# Fitting an antibody to a staphylococcal YolD-like protein

A surface that mixes oily and charged side chains poses a chemical problem: a binder must cover the hydrophobic groups without depriving the polar ones of water or a partner. The site on this YolD-like family protein from Staphylococcus was such a surface, largely helices and loops, with leucine, isoleucine and phenylalanine lying among acidic residues. All structures and binding outcomes here were computed from models of the interface, not measured.

Target sequence: MPEQHEILNQYIKDQDKIDMPLLSDEQLQEINEKVSHKIRHHVIADVSYWKNGYILSIQCYINKVDEFGGTMLITNENGKDSLKIPLSNIISVE

Starting antibody Fv: VH: EVQLVESGGGLVQPGGSLRLSCAASGFTLSIGSMHWVRQAPGKGLEWVGWIDLGDGDTDYADSVKGRFTISADTSKNTAYLQMNSLRAEDTAVYYCARLILLRPYWGQGTLVTVSS VL: DIQMTQSPSSLSASVGDRVTITCRASQDINDLLAWYQQKPGKAPKLLIYSASILKSGVPSRFSGSGSGTDFTLTISSLQPEDFATYYCQQGRTTRWTFGQGTKVEIK

HC and LC mark the antibody's heavy and light chains, each numbered sequentially; residues without these labels belong to the target. Each candidate was made from, and compared with, the best design so far, called the incumbent.

## Candidate 1

HC L102F was predicted to bind much more weakly than the starting design. The leucine, in CDR-H3, had rested against target G70 and L87, whereas the phenylalanine variant could not be placed reliably. Both side chains are hydrophobic, so the likely difficulty was fitting a larger, rigid ring. Leucine stayed.

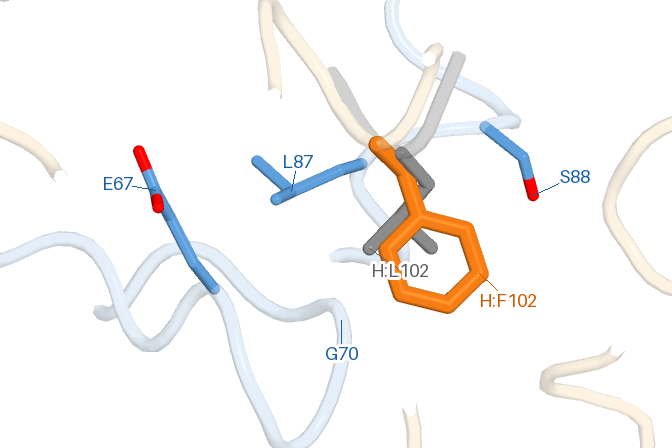
HC L102F near target E67, G70, L87 and S88, with the old side chain gray, the new one orange and target residues blue. Each close-up shows one of several predicted models, with close polar atoms joined by dashes; the description keeps to bonds found in a majority of the models.

## Candidate 2

HC S30D, HC I31F and LC T94K together were predicted to tighten binding. In CDR-H1, the serine had only grazed target S36; aspartate hydrogen-bonded to it and formed a salt bridge with R40. The neighboring isoleucine had covered target V35 and S36, while phenylalanine lay against N32, S36 and V65. In CDR-L3, lysine kept threonine's contact with target F68.

A complementary charge beside a broad hydrophobic ring plausibly explained the gain, although no replacement was isolated. This candidate became the incumbent.

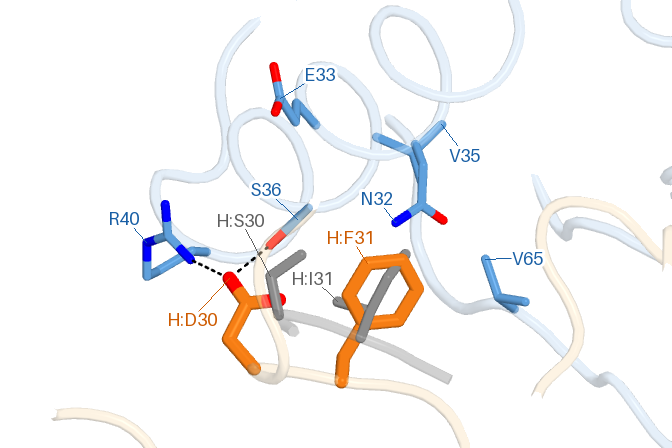
HC I31F and HC S30D with target N32, E33, V35, S36, R40 and V65.

## Candidate 3

Combining HC L99F with HC Y105H weakened predicted binding. Of these CDR-H3 residues, the leucine had scarcely reached target E67, but the tyrosine had both packed against and hydrogen-bonded to D25. The variant's position was uncertain. The shorter histidine may have failed to reproduce that interaction, but either change could have contributed. Neither was kept.

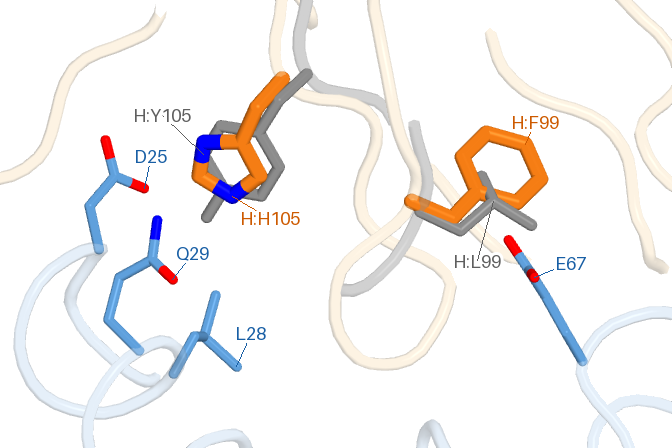
HC Y105H and HC L99F with target D25, L28, Q29 and E67.

## Candidate 4

With HC L101Y, predicted binding became far weaker. This CDR-H3 leucine had nestled against target L28 and I31, and no dependable pose emerged with tyrosine. A bulky ring tipped with a hydroxyl probably suited that aliphatic patch poorly. The incumbent stood.

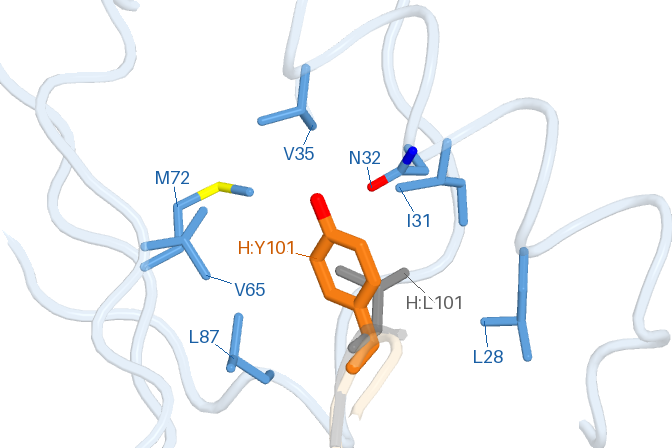
HC L101Y with target L28, I31, N32, V35, V65, M72 and L87.

## Candidate 5

The pair HC S33D and LC R92N was predicted to bind much more weakly. The CDR-H1 serine had hydrogen-bonded to target E67 through both side chain and backbone, and the CDR-L3 arginine to the backbone of F68. The model could not settle on an arrangement for the variant. Aspartate may have repelled E67, and asparagine may have been too short to replace arginine. Both were discarded.

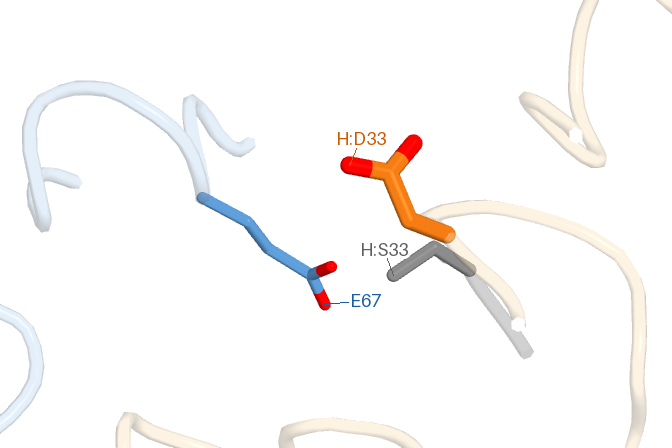
HC S33D beside target E67.

## Candidate 6

HC F31L with HC G32A gave weaker predicted binding. Phenylalanine had spanned target N32, S36 and V65, but leucine retained only S36. Alanine, like glycine, hardly met target E67. Although HC L102 gained contact with S88, reduced coverage by CDR-H1 was a plausible cost; an effect of alanine on loop shape could not be excluded. The incumbent remained.

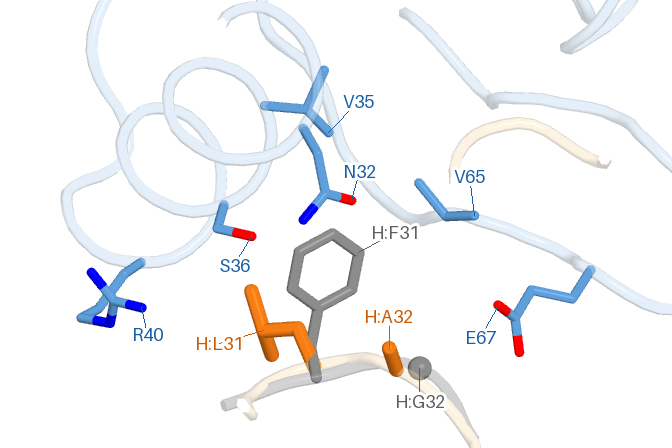
HC F31L and HC G32A with target N32, V35, S36, R40, V65 and E67.

## Candidate 7

A candidate carrying HC G32D, LC K55N and LC R92Y was predicted to bind far more weakly, and its placement was unresolved. Aspartate introduced negative charge near target E67. Asparagine removed the CDR-L2 charge that had paired with D25, and tyrosine replaced the arginine that had bonded to the F68 backbone. Any of these could have mattered, and none was retained.

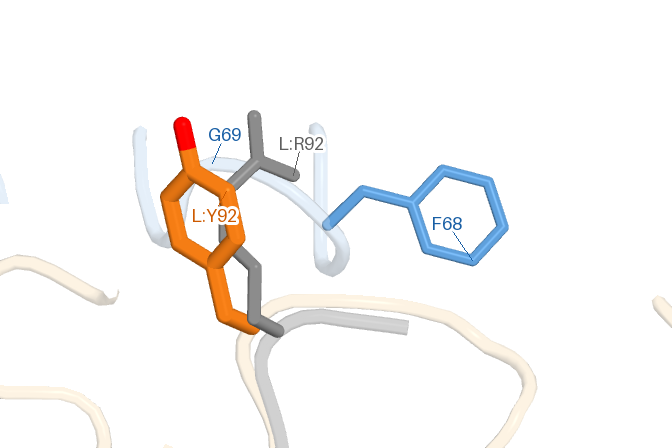
LC R92Y beside target F68 and G69.

## Candidate 8

On its own, HC L99F was predicted to weaken binding. The ring made no more than leucine's marginal contact with target E67, while LC R92 lost its hydrogen bond to the F68 backbone. The added bulk may therefore have disturbed neighboring loops. Because this variant kept a definite pose, HC Y105H may have caused the uncertainty in candidate 3. Leucine was retained.

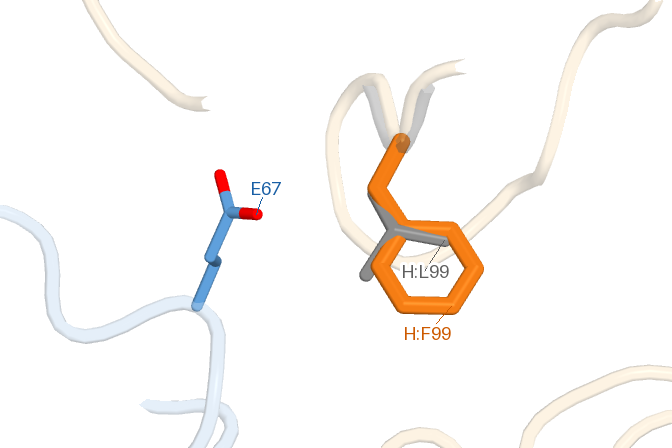
HC L99F near target E67.

## Candidate 9

Predicted binding fell sharply with HC L102K and LC R92V, and no trustworthy pose was found. Lysine put a charge where leucine had met target G70 and L87; valine had no side-chain donor for the F68 backbone. Both were plausible liabilities, but their effects could not be separated. The incumbent was unchanged.

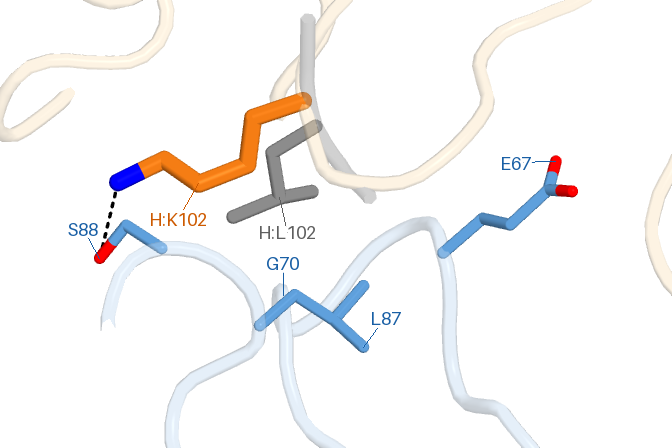
HC L102K with target E67, G70, L87 and S88.

## Candidate 10

LC I53L together with LC K94S was predicted to bind much more tightly. In CDR-L2, leucine just brushed target S88, as isoleucine had. Serine, like lysine, lay against F68. These essentially unchanged contacts did not explain the large gain, and neither replacement could be credited alone. Both passed into the new incumbent.

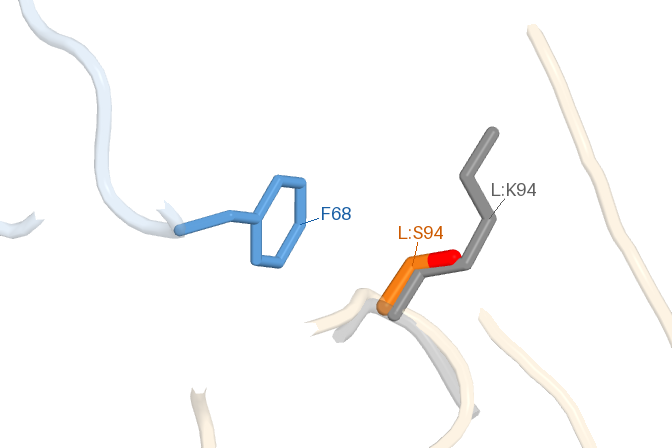
LC K94S beside target F68.

## Candidate 11

HC F31R, LC K55R and LC T93V yielded a candidate predicted to bind more weakly. The HC phenylalanine had covered target N32, V35, S36 and V65; arginine instead hydrogen-bonded to N32 and S36. LC R55 preserved the salt bridge to D25, and LC V93 remained peripheral to F68. The new hydrogen bonds may not have repaid the lost hydrophobic packing, though the LC changes were not tested separately. All were dropped.

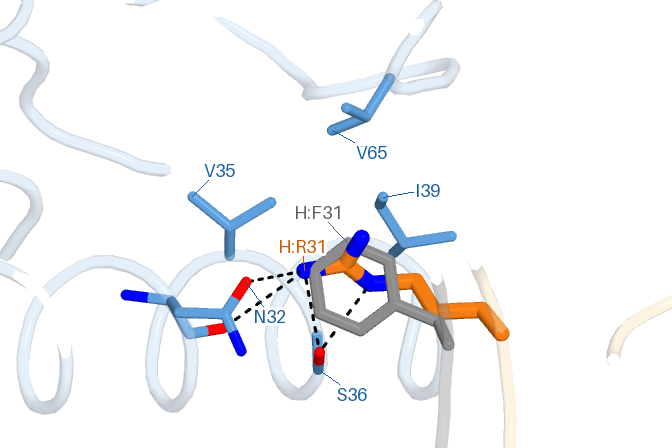
HC F31R with target N32, V35, S36, I39 and V65.

## Candidate 12

The replacement HC P104A was predicted to bind more tightly. Neither residue made a persistent target contact, and HC L99 actually lost its contact with E67, so contacts offered no explanation. Removing proline's backbone constraint may have let CDR-H3 settle more favorably. The alanine variant became the incumbent.

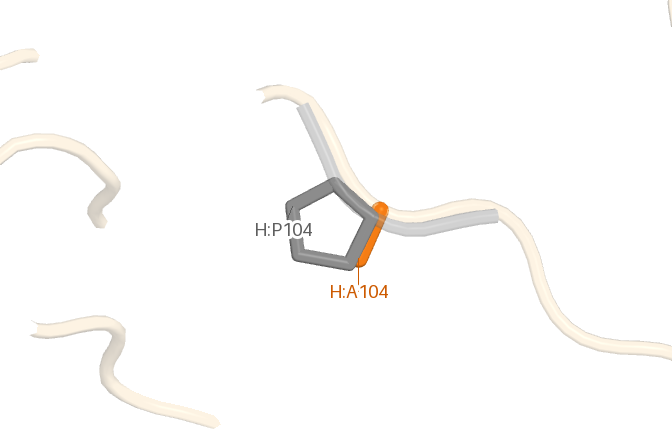
HC P104A, with no target residue close enough to be drawn.

## Candidate 13

HC I100L left predicted binding about the same. In CDR-H3, leucine kept isoleucine's contacts with target L28 and N32 and added Q29, while HC L99 reached E67 and HC L101 reached L87. The position apparently accepted either isomer, and the additional contacts brought no clear benefit. Isoleucine stayed.

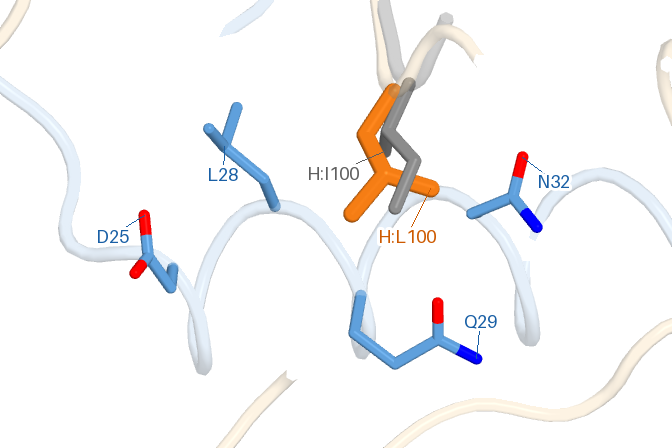
HC I100L with target D25, L28, Q29 and N32.

## Candidate 14

For HC L101E, the prediction was much weaker binding. Glutamate still lay against target L28 and I31; elsewhere, HC D30 gained a hydrogen bond to S36 and HC F31 lost I39. Stripping water from a carboxylate beside hydrocarbon side chains was probably costly. Together with candidate 4, this suggested a need for both compact shape and nonpolar character. The incumbent held.

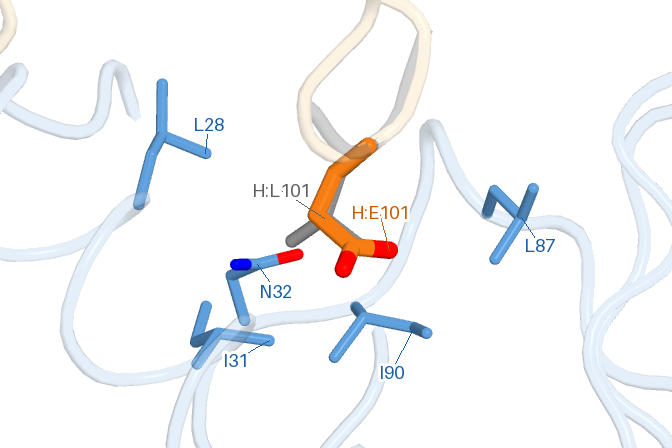
HC L101E with target L28, I31, N32, L87 and I90.

## Candidate 15

HC G26R, HC F31E and HC R103E were jointly predicted to bind far more weakly. Previously, the CDR-H1 glycine's backbone had hydrogen-bonded to target Q29, the phenylalanine had covered N32, V35, S36, I39 and V65, and the CDR-H3 arginine had rested on L28. The variant had no well-defined pose. Placing glutamates against hydrophobic groups on an already acidic surface was a likely cause, though losing glycine's flexibility could also have hurt. None was adopted.

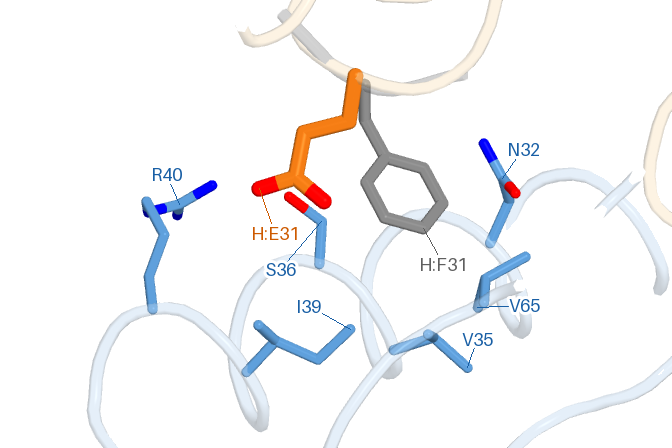
HC F31E, laid onto the earlier design's pose, with target N32, V35, S36, I39, R40 and V65.

## Candidate 16

The combination of HC F31Y, HC G32K and HC I100D greatly weakened predicted binding. Tyrosine kept target V35, S36 and V65 but lost N32 and I39. Lysine packed against and hydrogen-bonded to N32, whereas glycine had merely skirted E67. Aspartate retained isoleucine's contact with N32 but lost L28. Reduced hydrophobic coverage may have outweighed the new bonding, although no single change could be blamed. The incumbent was kept.

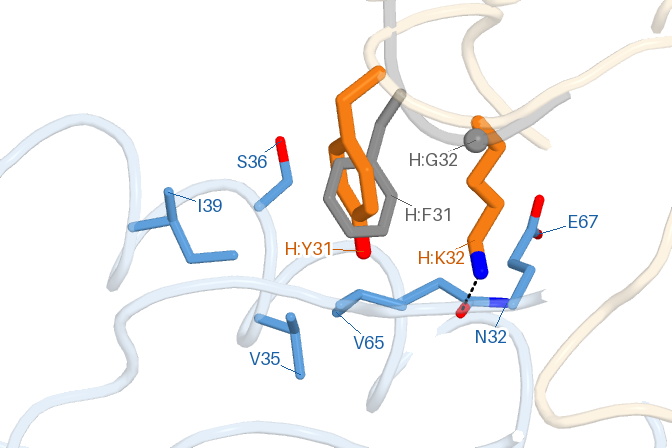
HC F31Y and HC G32K with target N32, V35, S36, I39, V65 and E67.

## The resulting design

Candidate 12 was the best overall. It carried HC S30D, HC I31F, HC P104A, LC I53L and LC T94S, had a confidently modelled interface, and was predicted to bind much more tightly than the starting antibody.

Final sequences: VH: EVQLVESGGGLVQPGGSLRLSCAASGFTLDFGSMHWVRQAPGKGLEWVGWIDLGDGDTDYADSVKGRFTISADTSKNTAYLQMNSLRAEDTAVYYCARLILLRAYWGQGTLVTVSS VL: DIQMTQSPSSLSASVGDRVTITCRASQDINDLLAWYQQKPGKAPKLLIYSASLLKSGVPSRFSGSGSGTDFTLTISSLQPEDFATYYCQQGRTSRWTFGQGTKVEIK

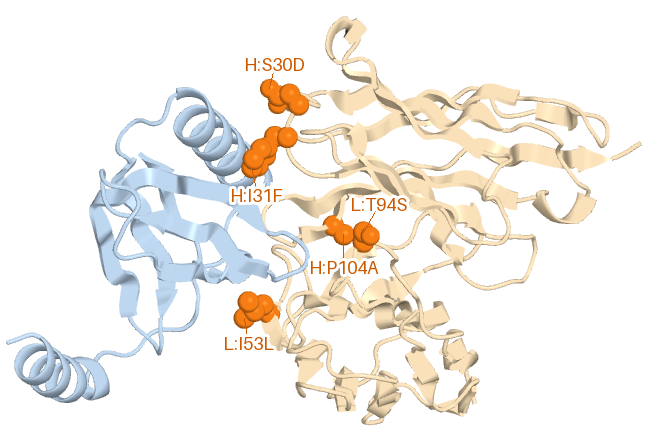
The final complex, with the target pale blue, the binder pale orange and side chains that differ from the start shown as orange spheres.

## What the target wanted from a binder

The predictions favored compact aliphatic side chains in CDR-H3: isoleucine or leucine at HC 100 against target L28 and N32, HC L101 against L28 and I31, and HC L102 against G70 and L87. Alanine was preferred to proline at HC 104. On evidence from combined replacements, they also favored HC F31 across the target's V35, I39 and V65 patch, HC D30 opposite R40, and LC L53 together with LC S94.

The best design preserved polar partners as well: HC S33 for target E67, HC Y105 and LC K55 for D25, and LC R92 for the backbone of F68, a residue also contacted by HC W50. Their individual contributions were not isolated.

The clearest things to avoid were aromatic bulk at HC 99, 101 or 102 and a carboxylate at HC 101. Combined replacements also cautioned against acids near target E67 and against trading hydrophobic coverage for charged groups, even ones that formed new hydrogen bonds.